The binder covered a patch of the target where two helices offered hydrophobic side chains ringed by polar and charged ones, next to an exposed strand edge. The target was the C-terminal GreA/GreB transcription elongation factor protein from Owenweeksia hongkongensis, and the binder a 71-residue, three-helix miniprotein. All structures and outcomes here were predicted by computer, and no binding was measured.

Target sequence: MNKKELFENLNSILENKISILKEAFAEKREDLLSESKSTAGDKHETGRAMIQLEQEKLSSQLVQLQKQRDMLIRINPKKQCNTVQMGALVETDKGAYFISTGLGQIKHEGSLIFAIAPTSPVAQAMLGKSVNDTFEFNSTKQTIHSIA

Starting binder: MSKEELEKAAKEGLELFIQNEGAKEKPATIIAYEVLAQIINNDPKYKKYKKEIIKLLLKYSKEWKEEQKNQ

The two are predicted to dock like this:
């Protein structure tokens, strides 16, 4: 598995998420401006409040996604990792994990990869371990086959 | 692209996303937009169907969130 290509795919996923939420945010901002041009009434005030609430949800998630991107871009995908750490691609008997940002299950080149933050419970169970070490998560024991 | 193909893509994308830790804590609208982004990233042919897919995802995400409240 090519760690550089996986890293580039994760960057692409984050950029797509950020782009789509920015478009949604801009659409809600335009809706709000249009609502303000209408003569205000009780139903228009309720409509504006719902738009503002949705806009705040979008804004909050955008901040989180931007933090995830900032975490991801600090990884050097060419660095060989010998222990489970930030930036490591870990292959076990149960799957592949990229210790980076919490994007979750990602399909990459037909395979399922878990992009996990180092703070996640599953990452915490394996941090610091080496090839041939074992760890347990959700009552399932896994053996580390490779680290890159 | 047929309506059935778009529905399948939306449902499969949502199923993958809701298995992630923290999915329950996200608003349905956020889930819908993030799933749309992953669908398009996995297969760019869906980009021209963004409006159709987001409508389906908003419906399915809200339904899933309601199911979580009844568990």
């Amino acid at each position: 598995m090519n760690k550089k290509e996986l890293f580039e795919n994760l960057n692409s996923i984050l950029e797509n998420k950020i782009s789509i939420l920015k478009e949604a945010f801009a659409e809600k901002r335009e809706d709000l401006l249009s609502e303000s041009k209408s003569t205000a009434g009780d139903k228009h005030e309720t409509g504006r409040a719902m738009i503002q609430l949705e806009q705040e949800k979008l804004s909050s998630q955008l901040v989180q996604l931007q933090k995830q991107r900032d975490m991801l871009i600090r990884i050097n995908p060419k660095k060989q990792c010998n222990t489970v750490q930030m930036g490591a691609l870990v292959e076990t008997d149960k799957g592949a994990y990229f210790i980076s940002t919490g994007l979750g299950q990602i399909k990459h080149e037909g395979s399922l990869i878990f992009a996990i933050a180092p703070t996640s419970p599953v990452a915490q169970a394996m941090l610091g371990k080496s090839v041939n070490d074992t760890f347990e998560f959700n009552s399932t024991k896994q053996t580390i086959h490779s680290i890159a | 692209m047929s309506k059935e193909e778009l529905e399948k893509a939306a449902k499969e994308g949502l199923e993958l996303f809701i298995q992630n830790e923290g999915a329950k804590e996200k608003p349905a609208t956020i889930i819908a937009y993030e799933v749309l982004a992953q669908i398009i990233n996995n297969d760019p042919k869906y980009k021209k169907y963004k409006k159709e897919i987001i409508k389906l995802l908003l419906k399915y995400s809200k339904e899933w969130k309601e199911e979580q409240k009844n568990q």

At the start, the binder's second helix made most of the contacts, with its first helix reaching the target strand. Edits always refer to binder residues.

## Mutant 1

Leu16Met/Phe17Gly replaced a leucine resting on target Gln105 and a phenylalanine grazing target Lys17. Computed binding went down. Met16 only brushed target Leu112, Gly17 made no steady contact, and target Lys17 lost its salt bridge to binder Glu34 and hydrogen bond to binder Gln38. Removing the ring may have loosened that network.

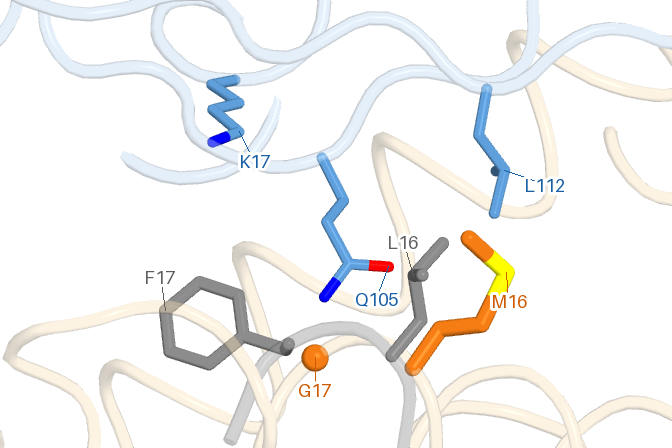
Leu16Met/Phe17Gly near target Lys17, Gln105 and Leu112, with old side chains gray, new ones orange and target residues blue. Dashes in these pictures mark polar contacts in a single prediction; a bond that most other predictions lack is treated as absent in the text.

## Mutant 2

Thr29His/Tyr33Arg/Lys50Arg altered a light contact with target Glu54, a ring lying on target Ile20, Leu21, Ala24 and Leu58, and a salt bridge to target Glu23. The calculation strongly disfavored it and found no reliable binding mode. Arginine probably suited the tyrosine's hydrophobic patch poorly, though that edit was not isolated.

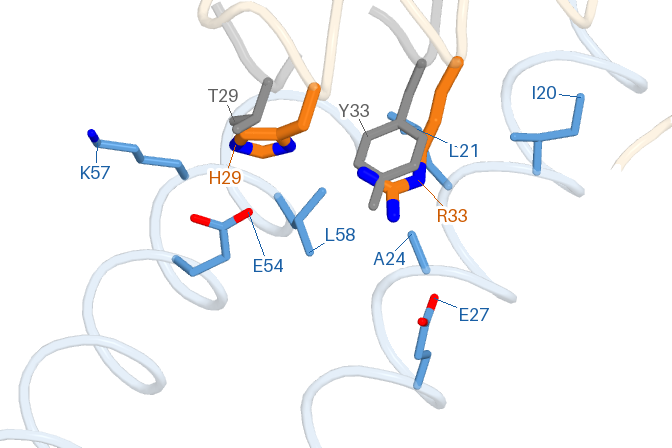
Tyr33Arg/Thr29His near target Ile20, Leu21, Ala24, Glu54 and Leu58.

## Mutant 3

Phe17Tyr/Ile30Leu/Glu34Lys changed the ring beside target Lys17, an isoleucine against target Leu58 and Gln61, and the glutamate bonded to target Lys17 and Gln61. Computed binding fell steeply, and the binder could not be placed with confidence. Putting a positive charge beside the target lysine was a likely cause.

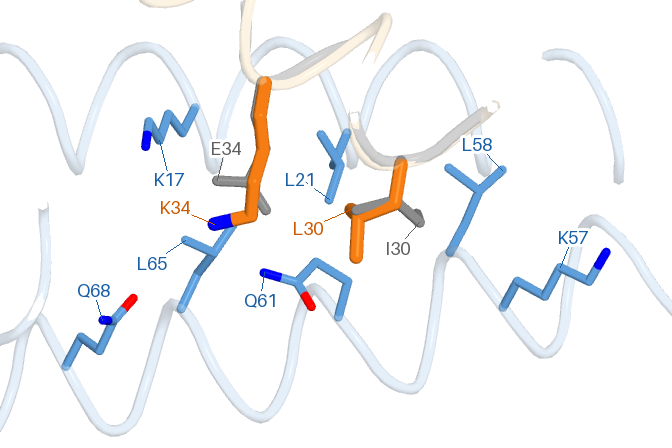
Ile30Leu/Glu34Lys, overlaid on the earlier pose, near target Lys17, Leu58 and Gln61.

## Mutant 4

Glu34Thr/Gln38Asn shortened both polar partners of target Lys17. The pair was predicted to destabilize the complex severely. No dependable arrangement emerged, perhaps because the new side chains lacked the reach and charge to hold that lysine.

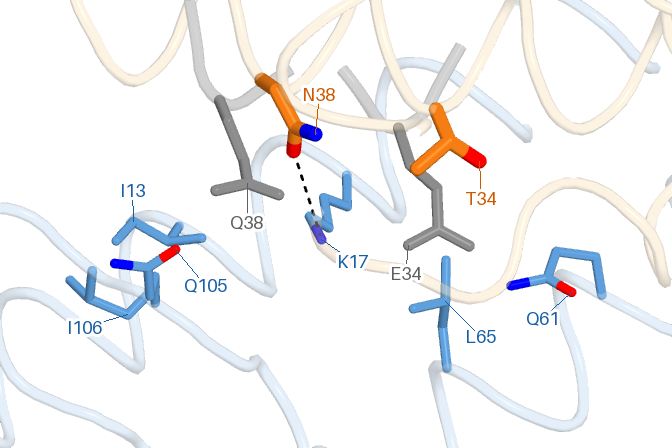
Glu34Thr/Gln38Asn near target Ile13, Lys17 and Gln61.

## Mutant 5

In Leu16Met/Asn20Ala, the leucine had touched target Gln105, while the loop asparagine had lain on target Gly104 and hydrogen-bonded to the Gln105 backbone. The calculation favored this mutant, which became the running best. Met16 formed a backbone-to-backbone hydrogen bond with target Gln105 and stretched along it to Ile106 and Lys107, while Ala20 met target Leu103. Binder Lys26 also took over from Glu34 in hydrogen-bonding to target Gln61. Since Met16 had also appeared in mutant 1, its fit along the strand seemingly depended on its neighbors.

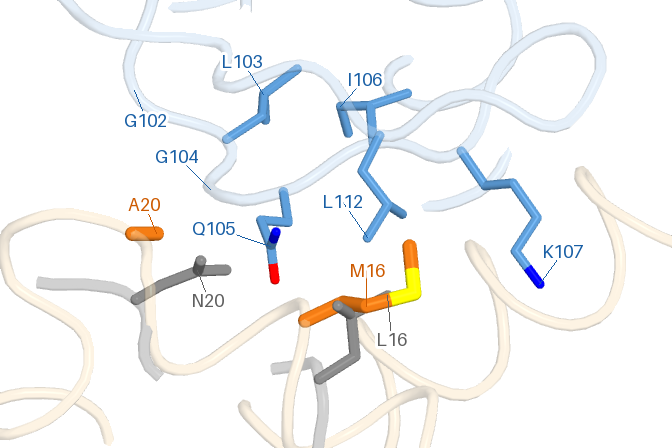
Leu16Met/Asn20Ala along target Leu103 to Lys107.

## Mutant 6

Met16Leu/Ala20Asn/Leu58Lys reverted both strand-facing residues and changed a third-helix leucine with no steady target contact. Computed binding stayed about level, and the running best was kept. The original strand contacts largely returned, and Lys58 grazed target Glu54. Either the lysine offset the reversal, or the earlier gain was less secure than it looked.

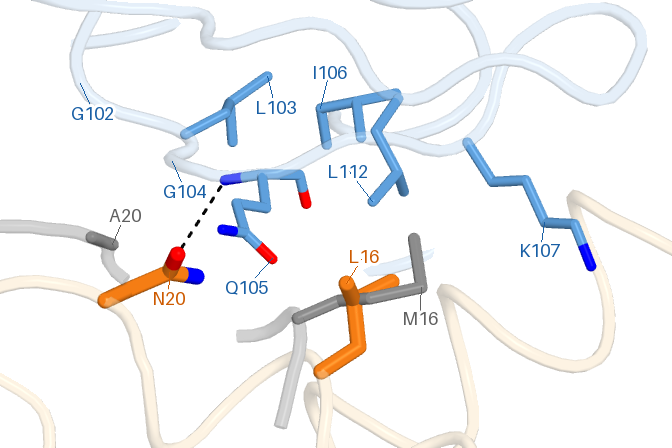
Met16Leu/Ala20Asn near target Leu103, Gly104, Gln105 and Leu112.

## Mutant 7

Glu15Asn/Lys26Met replaced a first-helix glutamate skimming target Gln105 and the loop lysine hydrogen-bonded to target Gln61. This was heavily disfavored by the calculation, leaving the binder's position uncertain. Methionine could not keep that hydrogen bond, but the contacts hardly explained so large a drop.

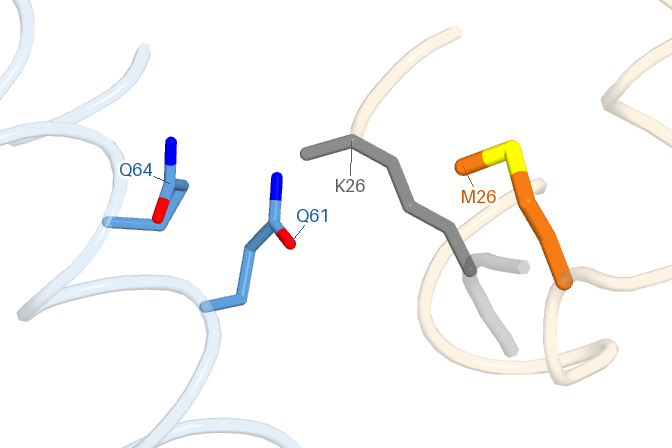
Lys26Met near target Gln61 and Gln64.

## Mutant 8

Ile18Lys/Lys26Met paired the same edit beside target Gln61 with one at a first-helix position lacking steady contact. Computed binding went up, making this the running best. Met26 leaned on target Gln61, and Lys18 stayed off the target. Binder Glu21 gained a backbone-to-backbone hydrogen bond with target Gly102, and binder Ile30 reached target Lys57, suggesting a better-seated loop. The old lysine's hydrogen bond was apparently dispensable.

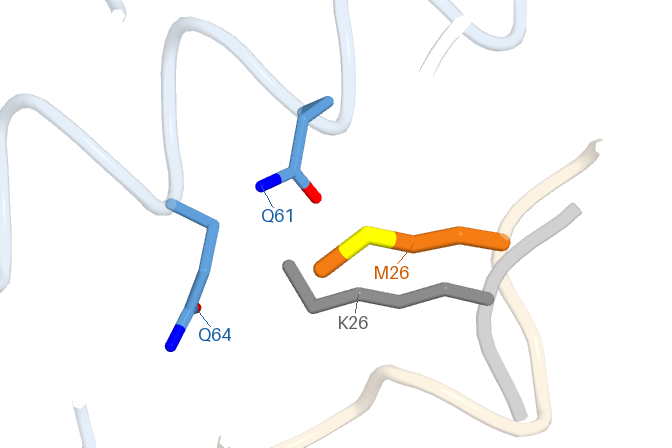
Lys26Met beside target Gln61 and Gln64.

## Mutant 9

Met16His/Gln19Tyr put rings in place of the methionine along target Gln105 to Lys107 and a glutamine on target Gly104 and Phe114. The edits were predicted to destabilize the complex. His16 kept the backbone bond but traded target Ile106 and Lys107 for Leu112, while Tyr19 kept its contacts and added target Gln105. Histidine may have followed the strand less well than flexible methionine.

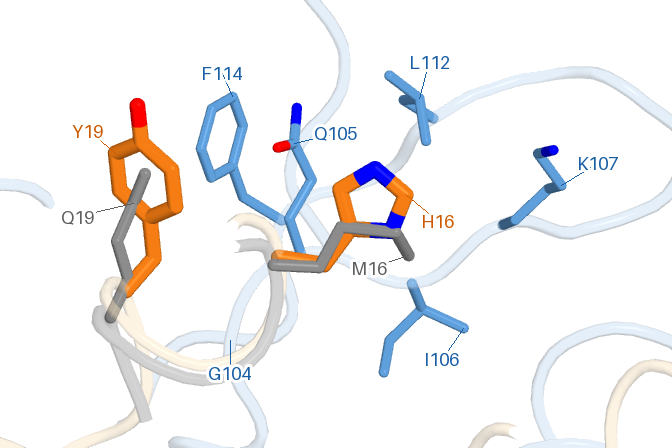
Met16His/Gln19Tyr near target Gly104 to Lys107, Leu112 and Phe114.

## Mutant 10

Pro27Ser/Val35Ala/Leu56Ile changed a loop proline resting on target Lys57 and two helical residues outside the interface. The calculation disfavored it. Ser27 only skimmed target Glu54 and Lys57, and binder Leu36 left target Ile20. Losing proline's rigidity may have mattered, as may altered packing within the binder.

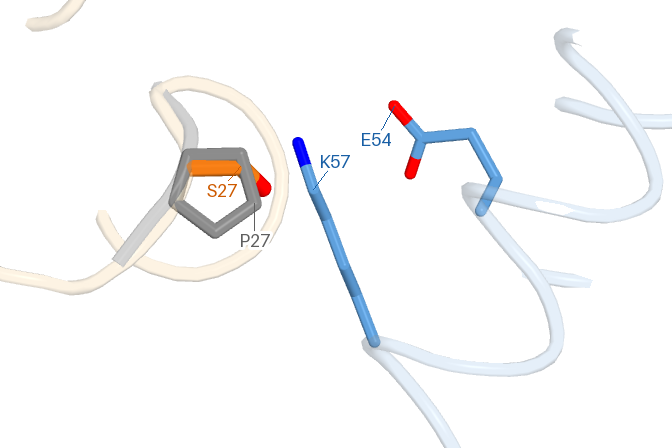
Pro27Ser near target Glu54 and Lys57.

## Mutant 11

Glu7Lys/Glu15Asn/Pro27Ser took the same proline off target Lys57 and replaced two first-helix glutamates without steady contacts. Computed binding dropped sharply. Ser27 scarcely reached that lysine, binder Ile30 lost it, and the other new residues stayed clear of the target. This again suggested a role for proline, though the contacts did not clearly explain the larger fall.

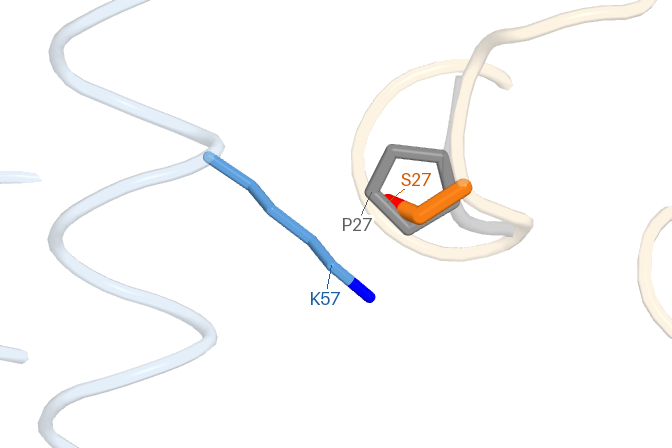
Pro27Ser beside target Lys57.

## Mutant 12

Of the residues changed in Glu15Asn/Gln19Tyr/Gln68Glu, only Gln19 had steadily touched the target, at Gly104 and Phe114. The set was predicted to stabilize the complex and became the running best. Tyr19 kept both partners, Asn15 and Glu68 had none, and binder Tyr33 regained target Leu58. An aromatic ring could suit the flat glycine and the phenylalanine, but Tyr19 was also in mutant 9, so it could not take sole credit.

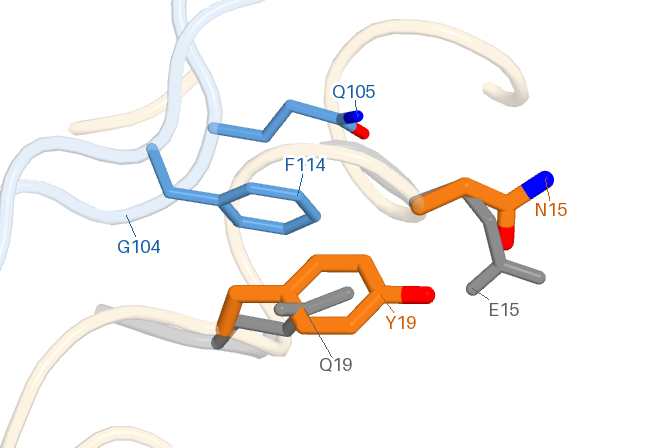
Gln19Tyr/Glu15Asn near target Gly104, Gln105 and Phe114.

## Mutant 13

Phe17Trp/Met26Asp/Lys50Arg changed residues lightly touching target Lys17 and Gln61, plus the salt bridge to target Glu23. It was strongly disfavored by the calculation, with no trustworthy placement. Tryptophan's bulk, the new loop charge or arginine's different geometry could each have contributed.

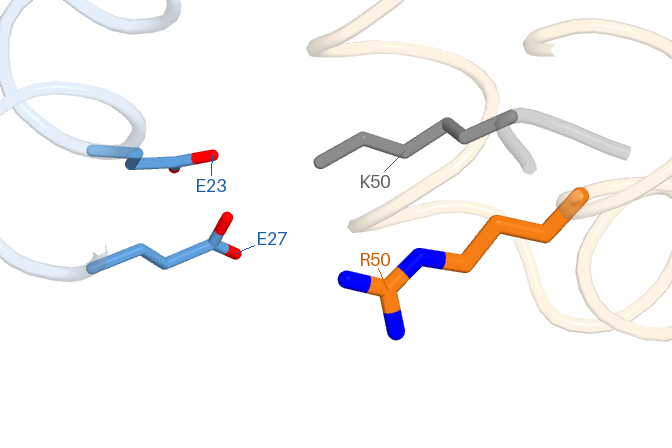
Lys50Arg, overlaid on the earlier pose, near target Glu23 and Glu27.

## Mutant 14

Met16His/Asn41Met replaced the methionine on target Gln105 and a second-helix asparagine hydrogen-bonded to target Asn9 and Ser12. Computed binding went far down, and no convincing complex formed. Methionine could not supply the amide's hydrogen bonds, a plausible cost, although His16 was already suspect.

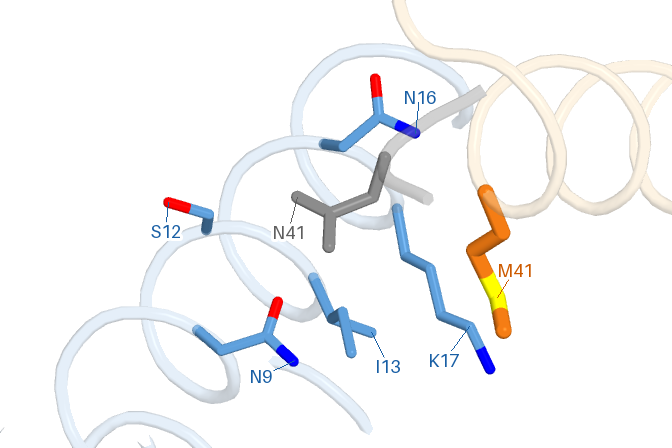
Asn41Met near target Asn9, Ser12 and Ile13.

## Mutant 15

Ala37Lys/Lys50Gly changed an alanine tucked against target Asn16, Lys17 and Ile20, and the lysine paired with target Glu23. Severe destabilization was predicted, without a reliable pose. Lysine was probably too large for the alanine's niche, while glycine gave up the salt bridge and may have weakened the third helix.

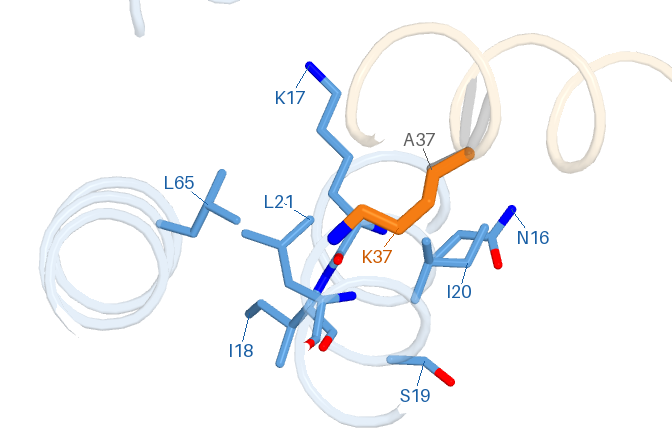
Ala37Lys, overlaid on the earlier pose, near target Asn16, Lys17 and Ile20.

## Mutant 16

Glu21Asp/Ala37Asp altered that same alanine and the loop residue whose backbone bonded to target Gly102. The calculation disfavored it heavily and settled on no clear arrangement. Aspartate could in principle keep a backbone bond, so burying a charge at binder position 37 seemed the likelier problem.

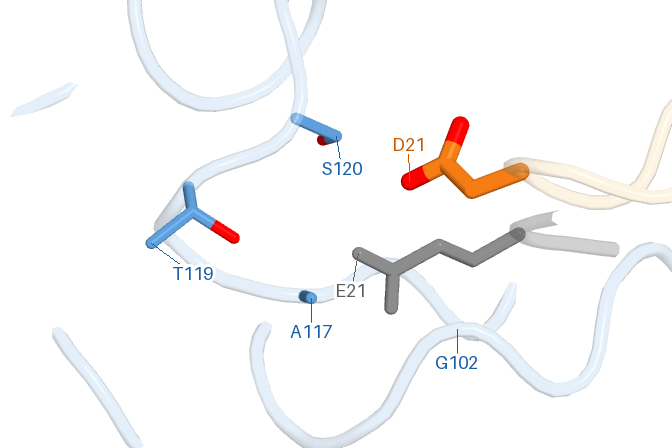
Glu21Asp, overlaid on the earlier pose, near target Gly102, Ala117 and Thr119.

## Mutant 17

In Gln38Asn/Lys50Met, the glutamine had spanned target Ile13 and the Gln105 backbone, and the lysine had paired with target Glu23. Computed binding fell greatly. Asn38 only brushed target Ile13 and Lys17, and Met50 hardly met target Glu23. Lost reach and lost charge could both have contributed.

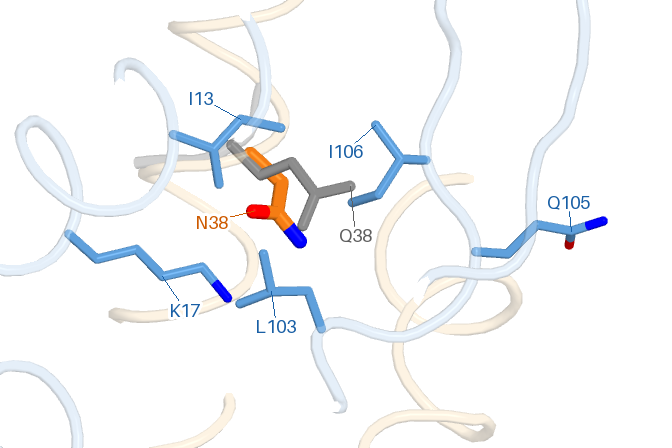
Gln38Asn near target Ile13, Lys17 and Gln105.

## The final design

Mutant 12 was the overall best, with computed binding far above the start and a confidently predicted interface. It carried Leu16Met/Asn20Ala, Ile18Lys/Lys26Met and Glu15Asn/Gln19Tyr/Gln68Glu. These included both edits of mutant 7, a reminder that an edit's predicted effect depended on its company.

Final binder: MSKEELEKAAKEGLNMFKYAEGAKEMPATIIAYEVLAQIINNDPKYKKYKKEIIKLLLKYSKEWKEEEKNQ

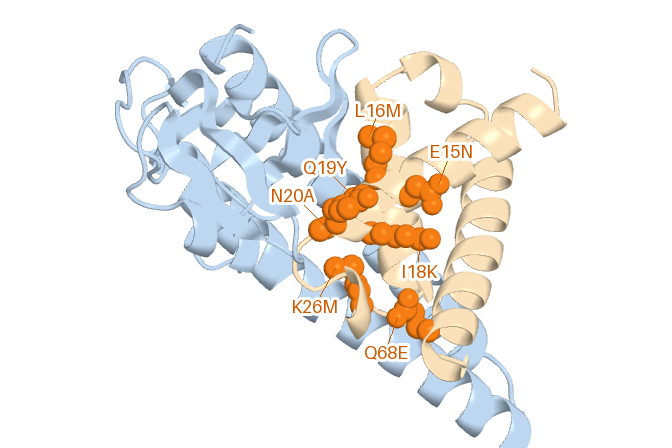
The final complex, with the target pale blue, the binder pale orange and side chains differing from the start as orange spheres.

The predictions favored keeping the binder's second-helix face intact: aromatic Tyr33 and aliphatic Ile30 and Leu36 over the hydrophobic patch, acidic Glu34 at target Lys17, and small Ala37 where the helices met closely. They also favored amides, with binder Gln38 long enough to reach the strand and Asn41 bonding to target Asn9 and Ser12. At the margins, binder Pro27 rested on target Lys57 and binder Lys50 paired with target Glu23.

Along the target strand, the favored binder combined flexible Met16, aromatic Tyr19 and small Ala20 with backbone hydrogen bonds from positions 16 and 21. The calculation disfavored mutants with charge at binder positions 33 or 37, lysine or threonine at 34, a shorter amide at 38, histidine at 16, or replacements for Phe17, Pro27, Asn41 or Lys50. Because edits always came in groups, each of these preferences remained an inference.